Designing a minibinder against a phage tail assembly chaperone

A methionine lay on a helix of our target, a flexible, greasy side chain with an aspartate next door and an arginine one turn away. The target was a phage tail assembly chaperone from Ensifer, or possibly one domain of it, with this sequence: MFKLSKSFTFPWPVKVLEPDQNNPGKLLEHEFAAQFLLIDREEAAANDRKRLEIVMRSREETDPAKLRTIMDELAEHDRASIKRVLCGWDERLCDESGKPIPFDEVNLREVMKHARVEAALARAYSEAISEDKARLGN

We began with a helical minibinder of 63 residues: MRKLSDEEFERALEAMIRYKKTGELPPELRALREEYEEAYGDPPENIIDFLIALAKAVAENSQ

Backbone model:
Amino acid sequence: MFKLSKSFTFPWPVKVLEPDQNNPGKLLEHEFAAQFLLIDREEAAANDRKRLEIVMRSREETDPAKLRTIMDELAEHDRASIKRVLCGWDERLCDESGKPIPFDEVNLREVMKHARVEAALARAYSEAISEDKARLGN
Amino acid sequence: MRKLSDEEFERALEAMIRYKKTGELPPELRALREEYEEAYGDPPENIIDFLIALAKAVAENSQ
Repeated sequence: MFKLSKSFTFPWPVKVLEPDQNNPGKLLEHEFAAQFLLIDREEAAANDRKRLEIVMRSREETDPAKLRTIMDELAEHDRASIKRVLCGWDERLCDESGKPIPFDEVNLREVMKHARVEAALARAYSEAISEDKARLGN
Repeated sequence: MRKLSDEEFERALEAMIRYKKTGELPPELRALREEYEEAYGDPPENIIDFLIALAKAVAENSQ
């Protein structure tokens, strides 16, 4: 009897970029590990179709105010997608004082307000779910 | 890159609409791409994906 696993979580490195205050024109890379959920192929495909539908509306729009609404909708779709798959992070994600930020719903919303952190999470998940990266296990 | 204001993002969207009509990348979008690179690293090559990245940044300024 073969049993299909319904859920699978895995750690993946997240690399956050910020300007180096001591070296203008250079970026510092900070790393923490996120715990991600691998959603099933049907859900992933539905999310991709929804995203593509929004993108196609944006390409056809010629009114700046309506285009703004579409871009906001797309950004919210991407944020919701990250919130769907993010289920943890390690102690290297810290506040201003260097204290680790615990993973919980309140802190997740606060962390996601930082555009550079959201961008890093999106890149990391995209890397992790690529067939080559996922097959290599890290 | 400093936080992008709502007004700056609206100008970027107007520039995108001009870009669709002319096929030439407006100076406003080129300047924003340079600012993005300094703050975040290489911007998305696709202009729509770049505008999505900007929309995410604007959410910080709005709330």

All the structures and binding effects here were computed, and none was measured. Each candidate carried substitutions in the binder and was compared with the baseline, the best design up to that point.

The first candidate had glycine in place of Phe9 and tryptophan in place of Ile52, and predicted affinity fell steeply. Phe9, on helix 1, had rested against target Arg68, and Ile52, on helix 3, against target Leu74. No reliable bound structure emerged. Lost packing or excess bulk could have been responsible, but the two changes could not be separated.

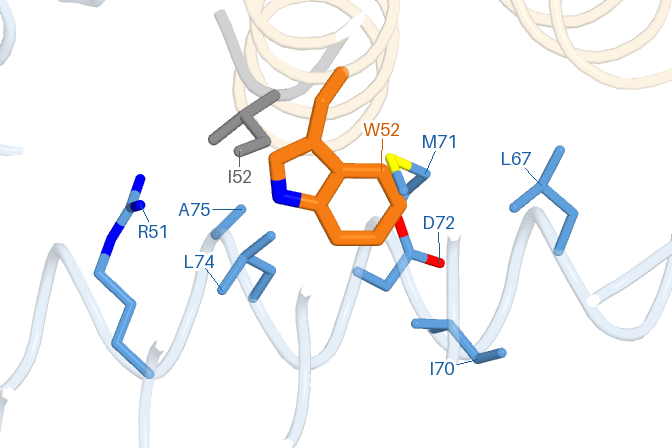
Tryptophan (new, orange) in place of Ile52 (old, gray), laid onto the earlier pose, with target residues including Met71, Leu74 and Ala75 in blue. The close-ups each come from a single predicted structure, whose polar contacts are dashed; some don't hold up in repeat predictions, and the text doesn't count them.

With methionine in place of Ala55, the modelled interface was plausibly more stable. Alanine had only grazed target Asp72, whereas methionine reached from helix 3 to lie against both target Met71 and Asp72. The longer nonpolar chain probably filled space that alanine had left open. This became the baseline.

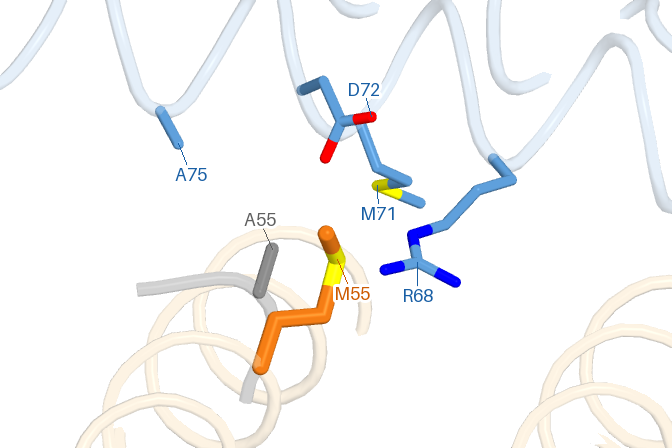
Methionine in place of Ala55, with target Arg68, Met71, Asp72 and Ala75.

Our model estimated that glutamate in place of Asp49 left binding about the same. Either acid formed a salt bridge with target Arg51, suggesting that charge mattered more than length. Binder Lys56 also picked up a bridge to target Asp78, but the baseline stood.

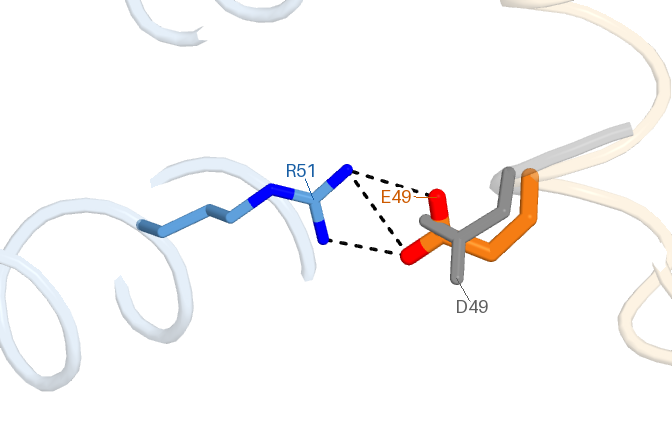
Glutamate in place of Asp49, with target Arg51.

According to the prediction, alanine in place of Ile48 made the binder worse at holding the target. Isoleucine had nestled against target Val55 and Met71. Alanine scarcely reached Met71, and binder Leu51 lost its packing there too. This spot on helix 3 apparently needed a larger side chain.

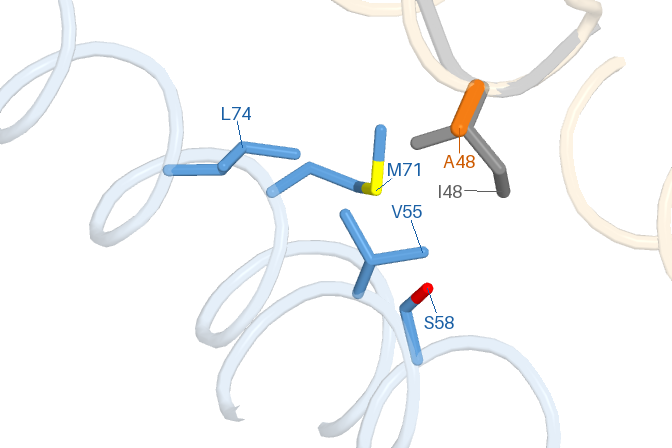
Alanine in place of Ile48, with target Val55, Ser58, Met71 and Leu74.

For glutamate in place of Ala39 together with glutamine in place of Ile47, the computed verdict was improved binding. Glu39, on helix 2, kept the backbone hydrogen bond to target Arg116, added a salt bridge to it, and packed against both it and target Pro19. Neither residue at position 47 made steady contact. The new charge pair was a tempting explanation, though this candidate alone could not assign credit. Both substitutions went forward.

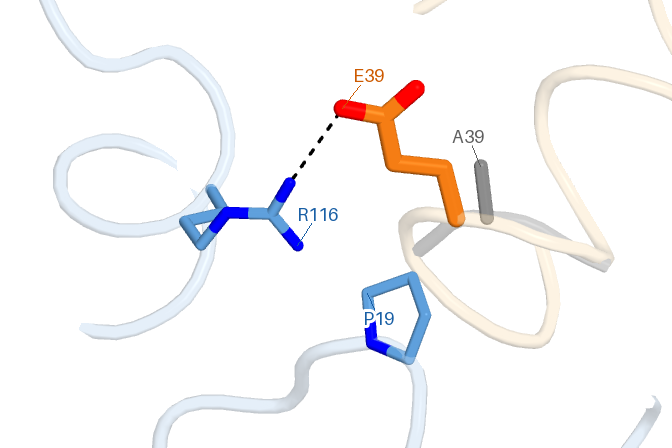
Glutamate in place of Ala39, with target Pro19 and Arg116.

With valine in place of Glu39 and tyrosine in place of Lys56, expected affinity dropped sharply. Glu39 had paired with target Arg116, and Lys56 with target Asp78 and Glu118. Neutral replacements could not make those salt bridges, a plausible cause, but the complex was too uncertain to inspect.

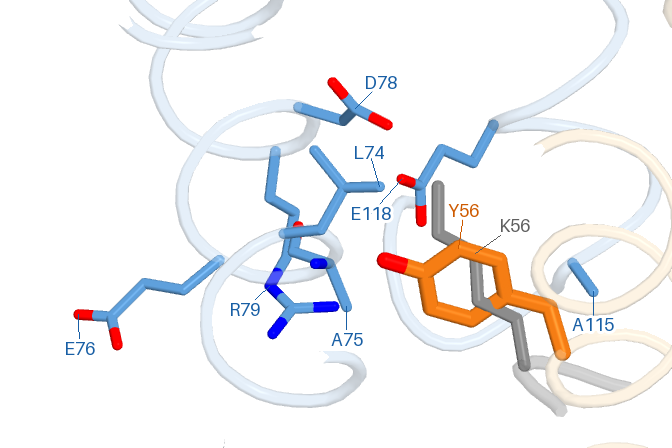
Tyrosine in place of Lys56, with target residues including Ala75, Asp78 and Glu118.

The next candidate had proline in place of Glu38 and aspartate in place of Tyr40, and its predicted interface was far less stable. Glu38 had only brushed target Pro19 and Leu27, while Tyr40 had leaned on target Ala115 and Arg116. The binder could no longer be placed with confidence. Proline may have disrupted helix 2, losing the ring may have cost packing, or both.

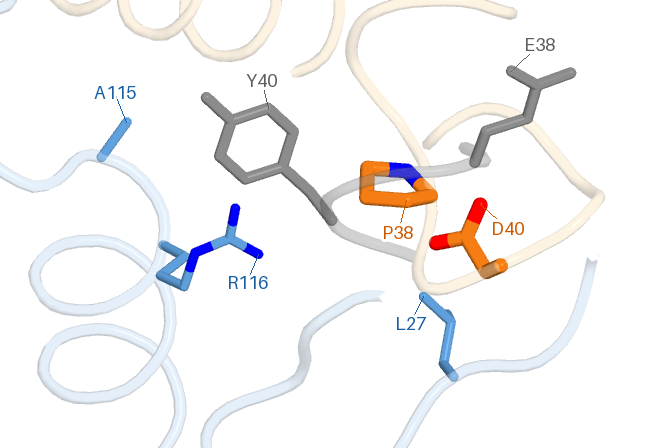
Proline in place of Glu38 and aspartate in place of Tyr40, laid onto the earlier pose, with target Leu27, Ala115 and Arg116.

Serine in place of Asp49, our model estimated, greatly diminished binding. The salt bridge with target Arg51 dwindled to a faint touch, and binder Glu39 stopped packing against target Arg116. Since glutamate had been tolerated at position 49, the missing ingredient was probably negative charge.

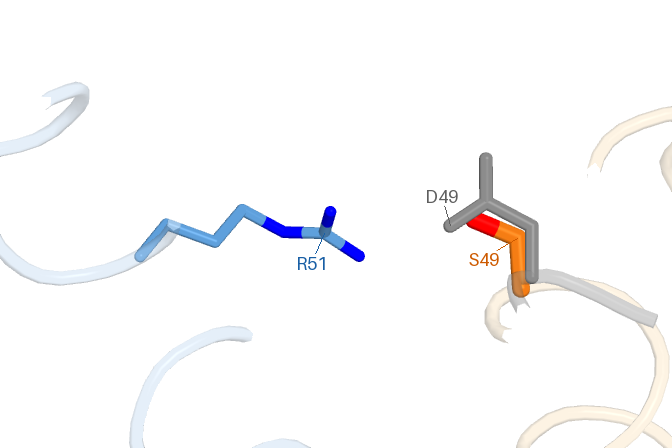
Serine in place of Asp49, with target Arg51.

Lysine in place of Glu38 was predicted to give the binder a better hold. Both residues merely skimmed target Pro19 and Leu27, although binder Leu51 regained its packing against target Met71. The local contacts did not explain why reversing the charge helped. Lys38 joined the baseline.

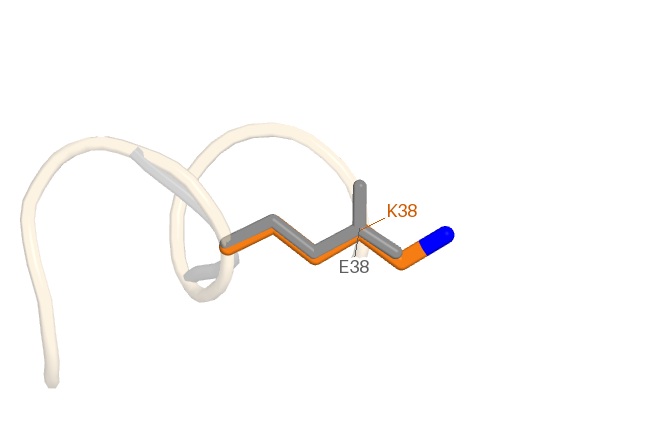
Lysine in place of Glu38, with no target residue near enough to draw.

On alanine in place of Glu39, the modelled verdict was that binding worsened. The backbone hydrogen bond to target Arg116 survived, but the salt bridge and the packing against target Pro19 disappeared. This reversal isolated position 39, supporting the idea that glutamate had contributed to the earlier paired gain.

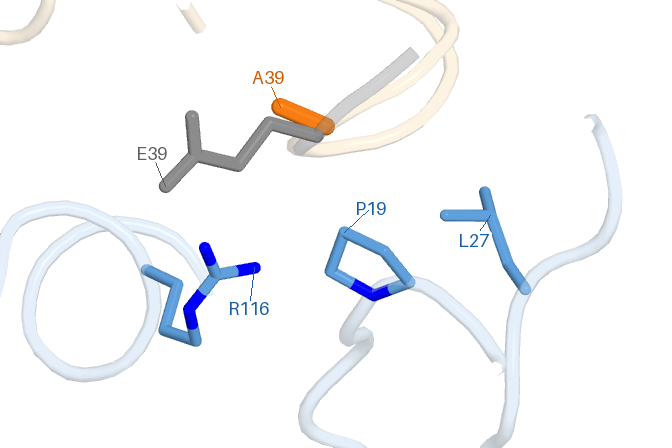
Alanine in place of Glu39, with target Pro19, Leu27 and Arg116.

With lysine in place of Met55, computed affinity went far down. Lysine traded packing against target Met71 for a salt bridge with target Asp72. Contacts shifted elsewhere too, with binder Tyr40 leaving target Ala115 and binder Ile48 leaving target Arg59. A charge pair seemed poor compensation for nonpolar contact here, perhaps because lysine had to shed water to fit.

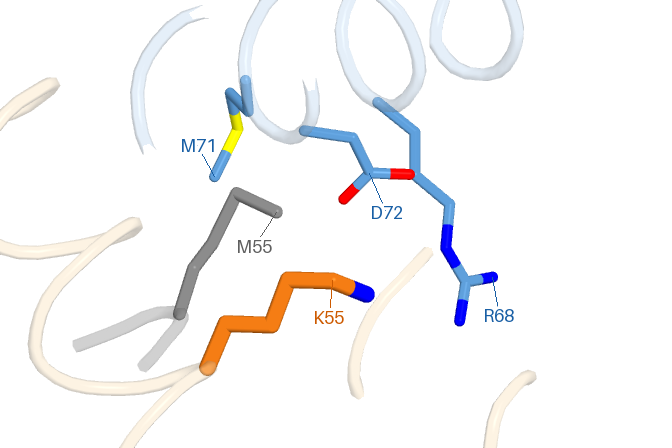
Lysine in place of Met55, with target Arg68, Met71 and Asp72.

Given glutamate in place of Ile48 and phenylalanine in place of Leu51, the modelled interface was plausibly as stable as before. Glu48 preserved packing against target Val55 and Arg59, reached target Met71 and formed a salt bridge with Arg59. Phe51 lay against Met71, as leucine had. The added contacts brought no clear advantage, and neither substitution was kept.

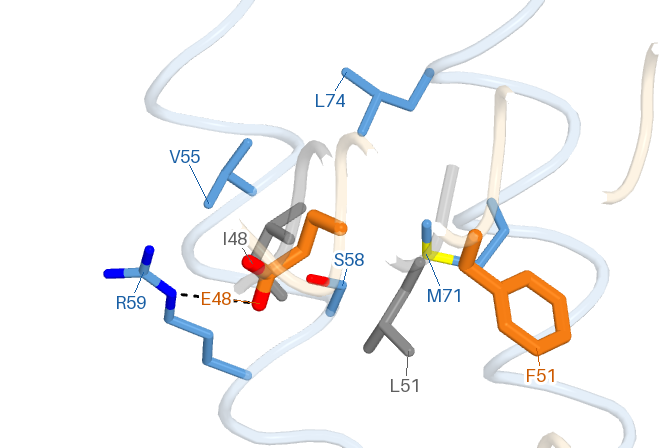
Glutamate in place of Ile48 and phenylalanine in place of Leu51, with target residues including Val55, Arg59 and Met71.

Our model estimated that methionine in place of both Ile17 and Glu60 weakened binding severely. Ile17 had fitted against target Thr62, Pro64 and Leu67. Glu60 had touched target His114 and Ala115, hydrogen bonding to the latter's backbone. Disturbing both patches may have been too much, but without a trustworthy structure or separate substitutions, neither could be blamed.

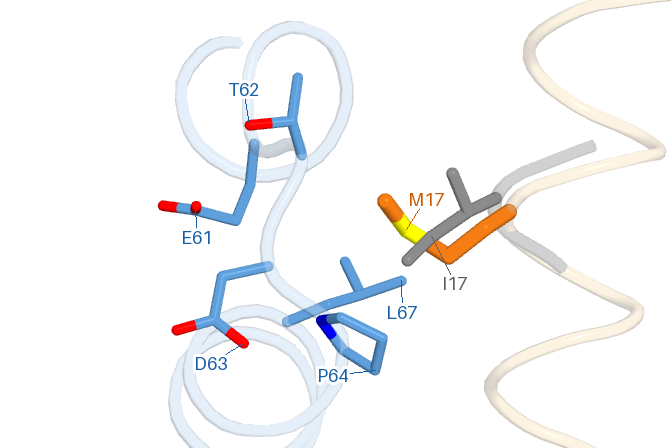
Methionine in place of Ile17, with target residues including Thr62, Pro64 and Leu67.

According to the prediction, glutamate in place of Gln47 loosened the binder's hold. Glutamine had lightly touched target Arg59, yet glutamate, despite its complementary charge, found no lasting partner. The contacts offered no clear reason for the decline.

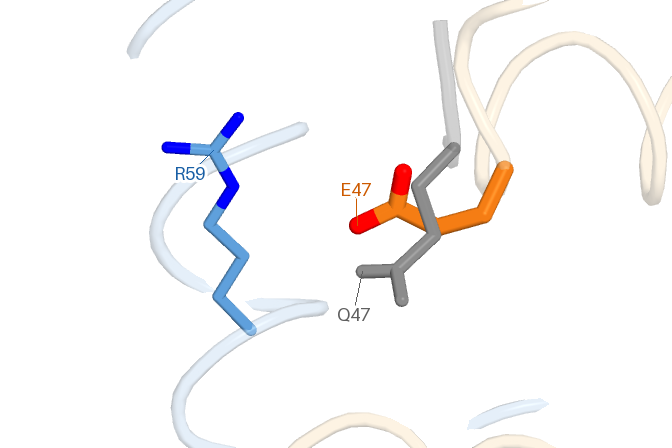
Glutamate in place of Gln47, with target Arg59.

For alanine in place of Met55, the predicted verdict was weaker binding. Alanine hardly reached target Met71, and although binder Phe9 and Ile48 gained contact with that residue, they apparently did not compensate. This agreed with the earlier gain from methionine, which stayed.

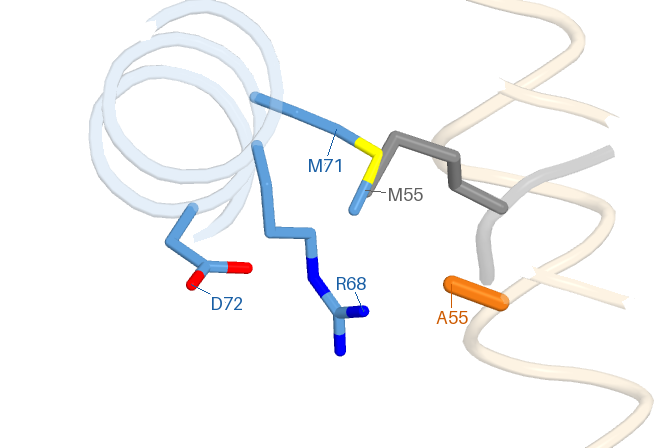
Alanine in place of Met55, with target Arg68, Met71 and Asp72.

With valine in place of Glu37, expected affinity held roughly steady. Each made only glancing contact with target Leu27, so this helix 2 position was probably too peripheral to matter much. The baseline was unchanged.

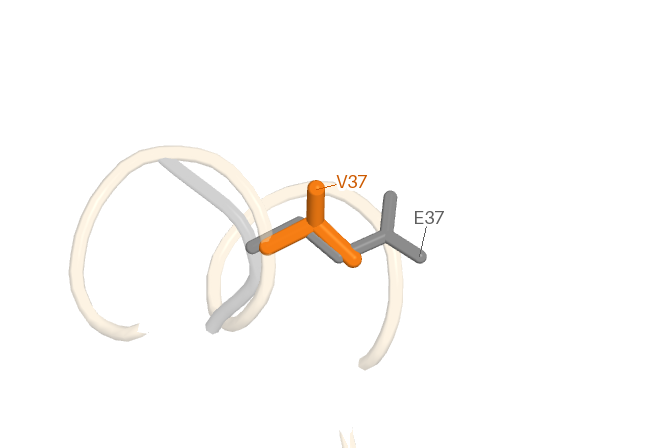
Valine in place of Glu37, with no target residue near enough to draw.

With methionine in place of Lys20, the computed interface was plausibly more stable. Lysine had hydrogen bonded from helix 1 to the backbone of target Ser58 and Glu61. Methionine gave up those bonds but kept the packing against target Ser58, Arg59 and Leu67, while binder Gln47 gained a hydrogen bond to Arg59. Filling that space without a positive charge beside an arginine may have helped. The substitution was kept.

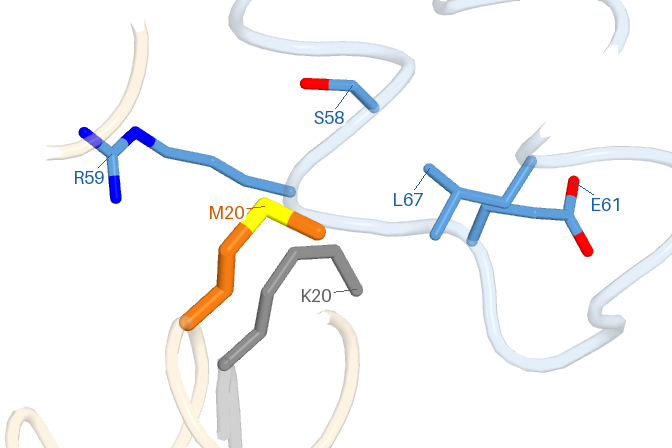
Methionine in place of Lys20, with target Ser58, Arg59, Glu61 and Leu67.

That candidate was the best overall, predicted to bind far better than the start, with a confidently modelled interface. It carried Met20, Lys38, Glu39, Gln47 and Met55: MRKLSDEEFERALEAMIRYMKTGELPPELRALREEYEKEYGDPPENQIDFLIALMKAVAENSQ

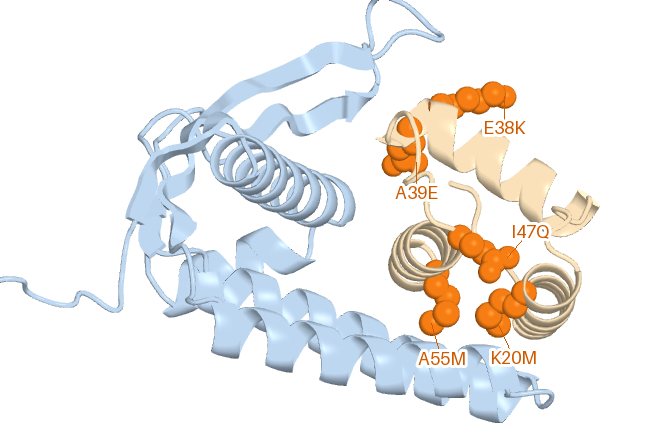
The whole final complex, with the target pale blue, the binder pale orange and side chains changed from the start as orange spheres.

So what did this target want? The predictions favored nonpolar side chains with enough reach: binder Met55 against target Met71, binder Ile48 against target Val55 and Arg59, and binder Met20 against target Ser58, Arg59 and Leu67. They also favored acids facing arginines, with aspartate or glutamate at binder position 49 for target Arg51, and glutamate at 39 for target Arg116. Binder Lys38 and Gln47 were each preferred to glutamate, for less obvious reasons.

The binder's Phe9, Ile17, Tyr40 and Ile52 supplied further packing, and its Lys56 and Glu60 made polar contacts. They looked worth preserving, although they had been changed only in paired substitutions. The predictions argued against alanine at binder positions 39, 48 or 55, against losing the acid at 49, and against lysine at 55, even when it offered a new salt bridge.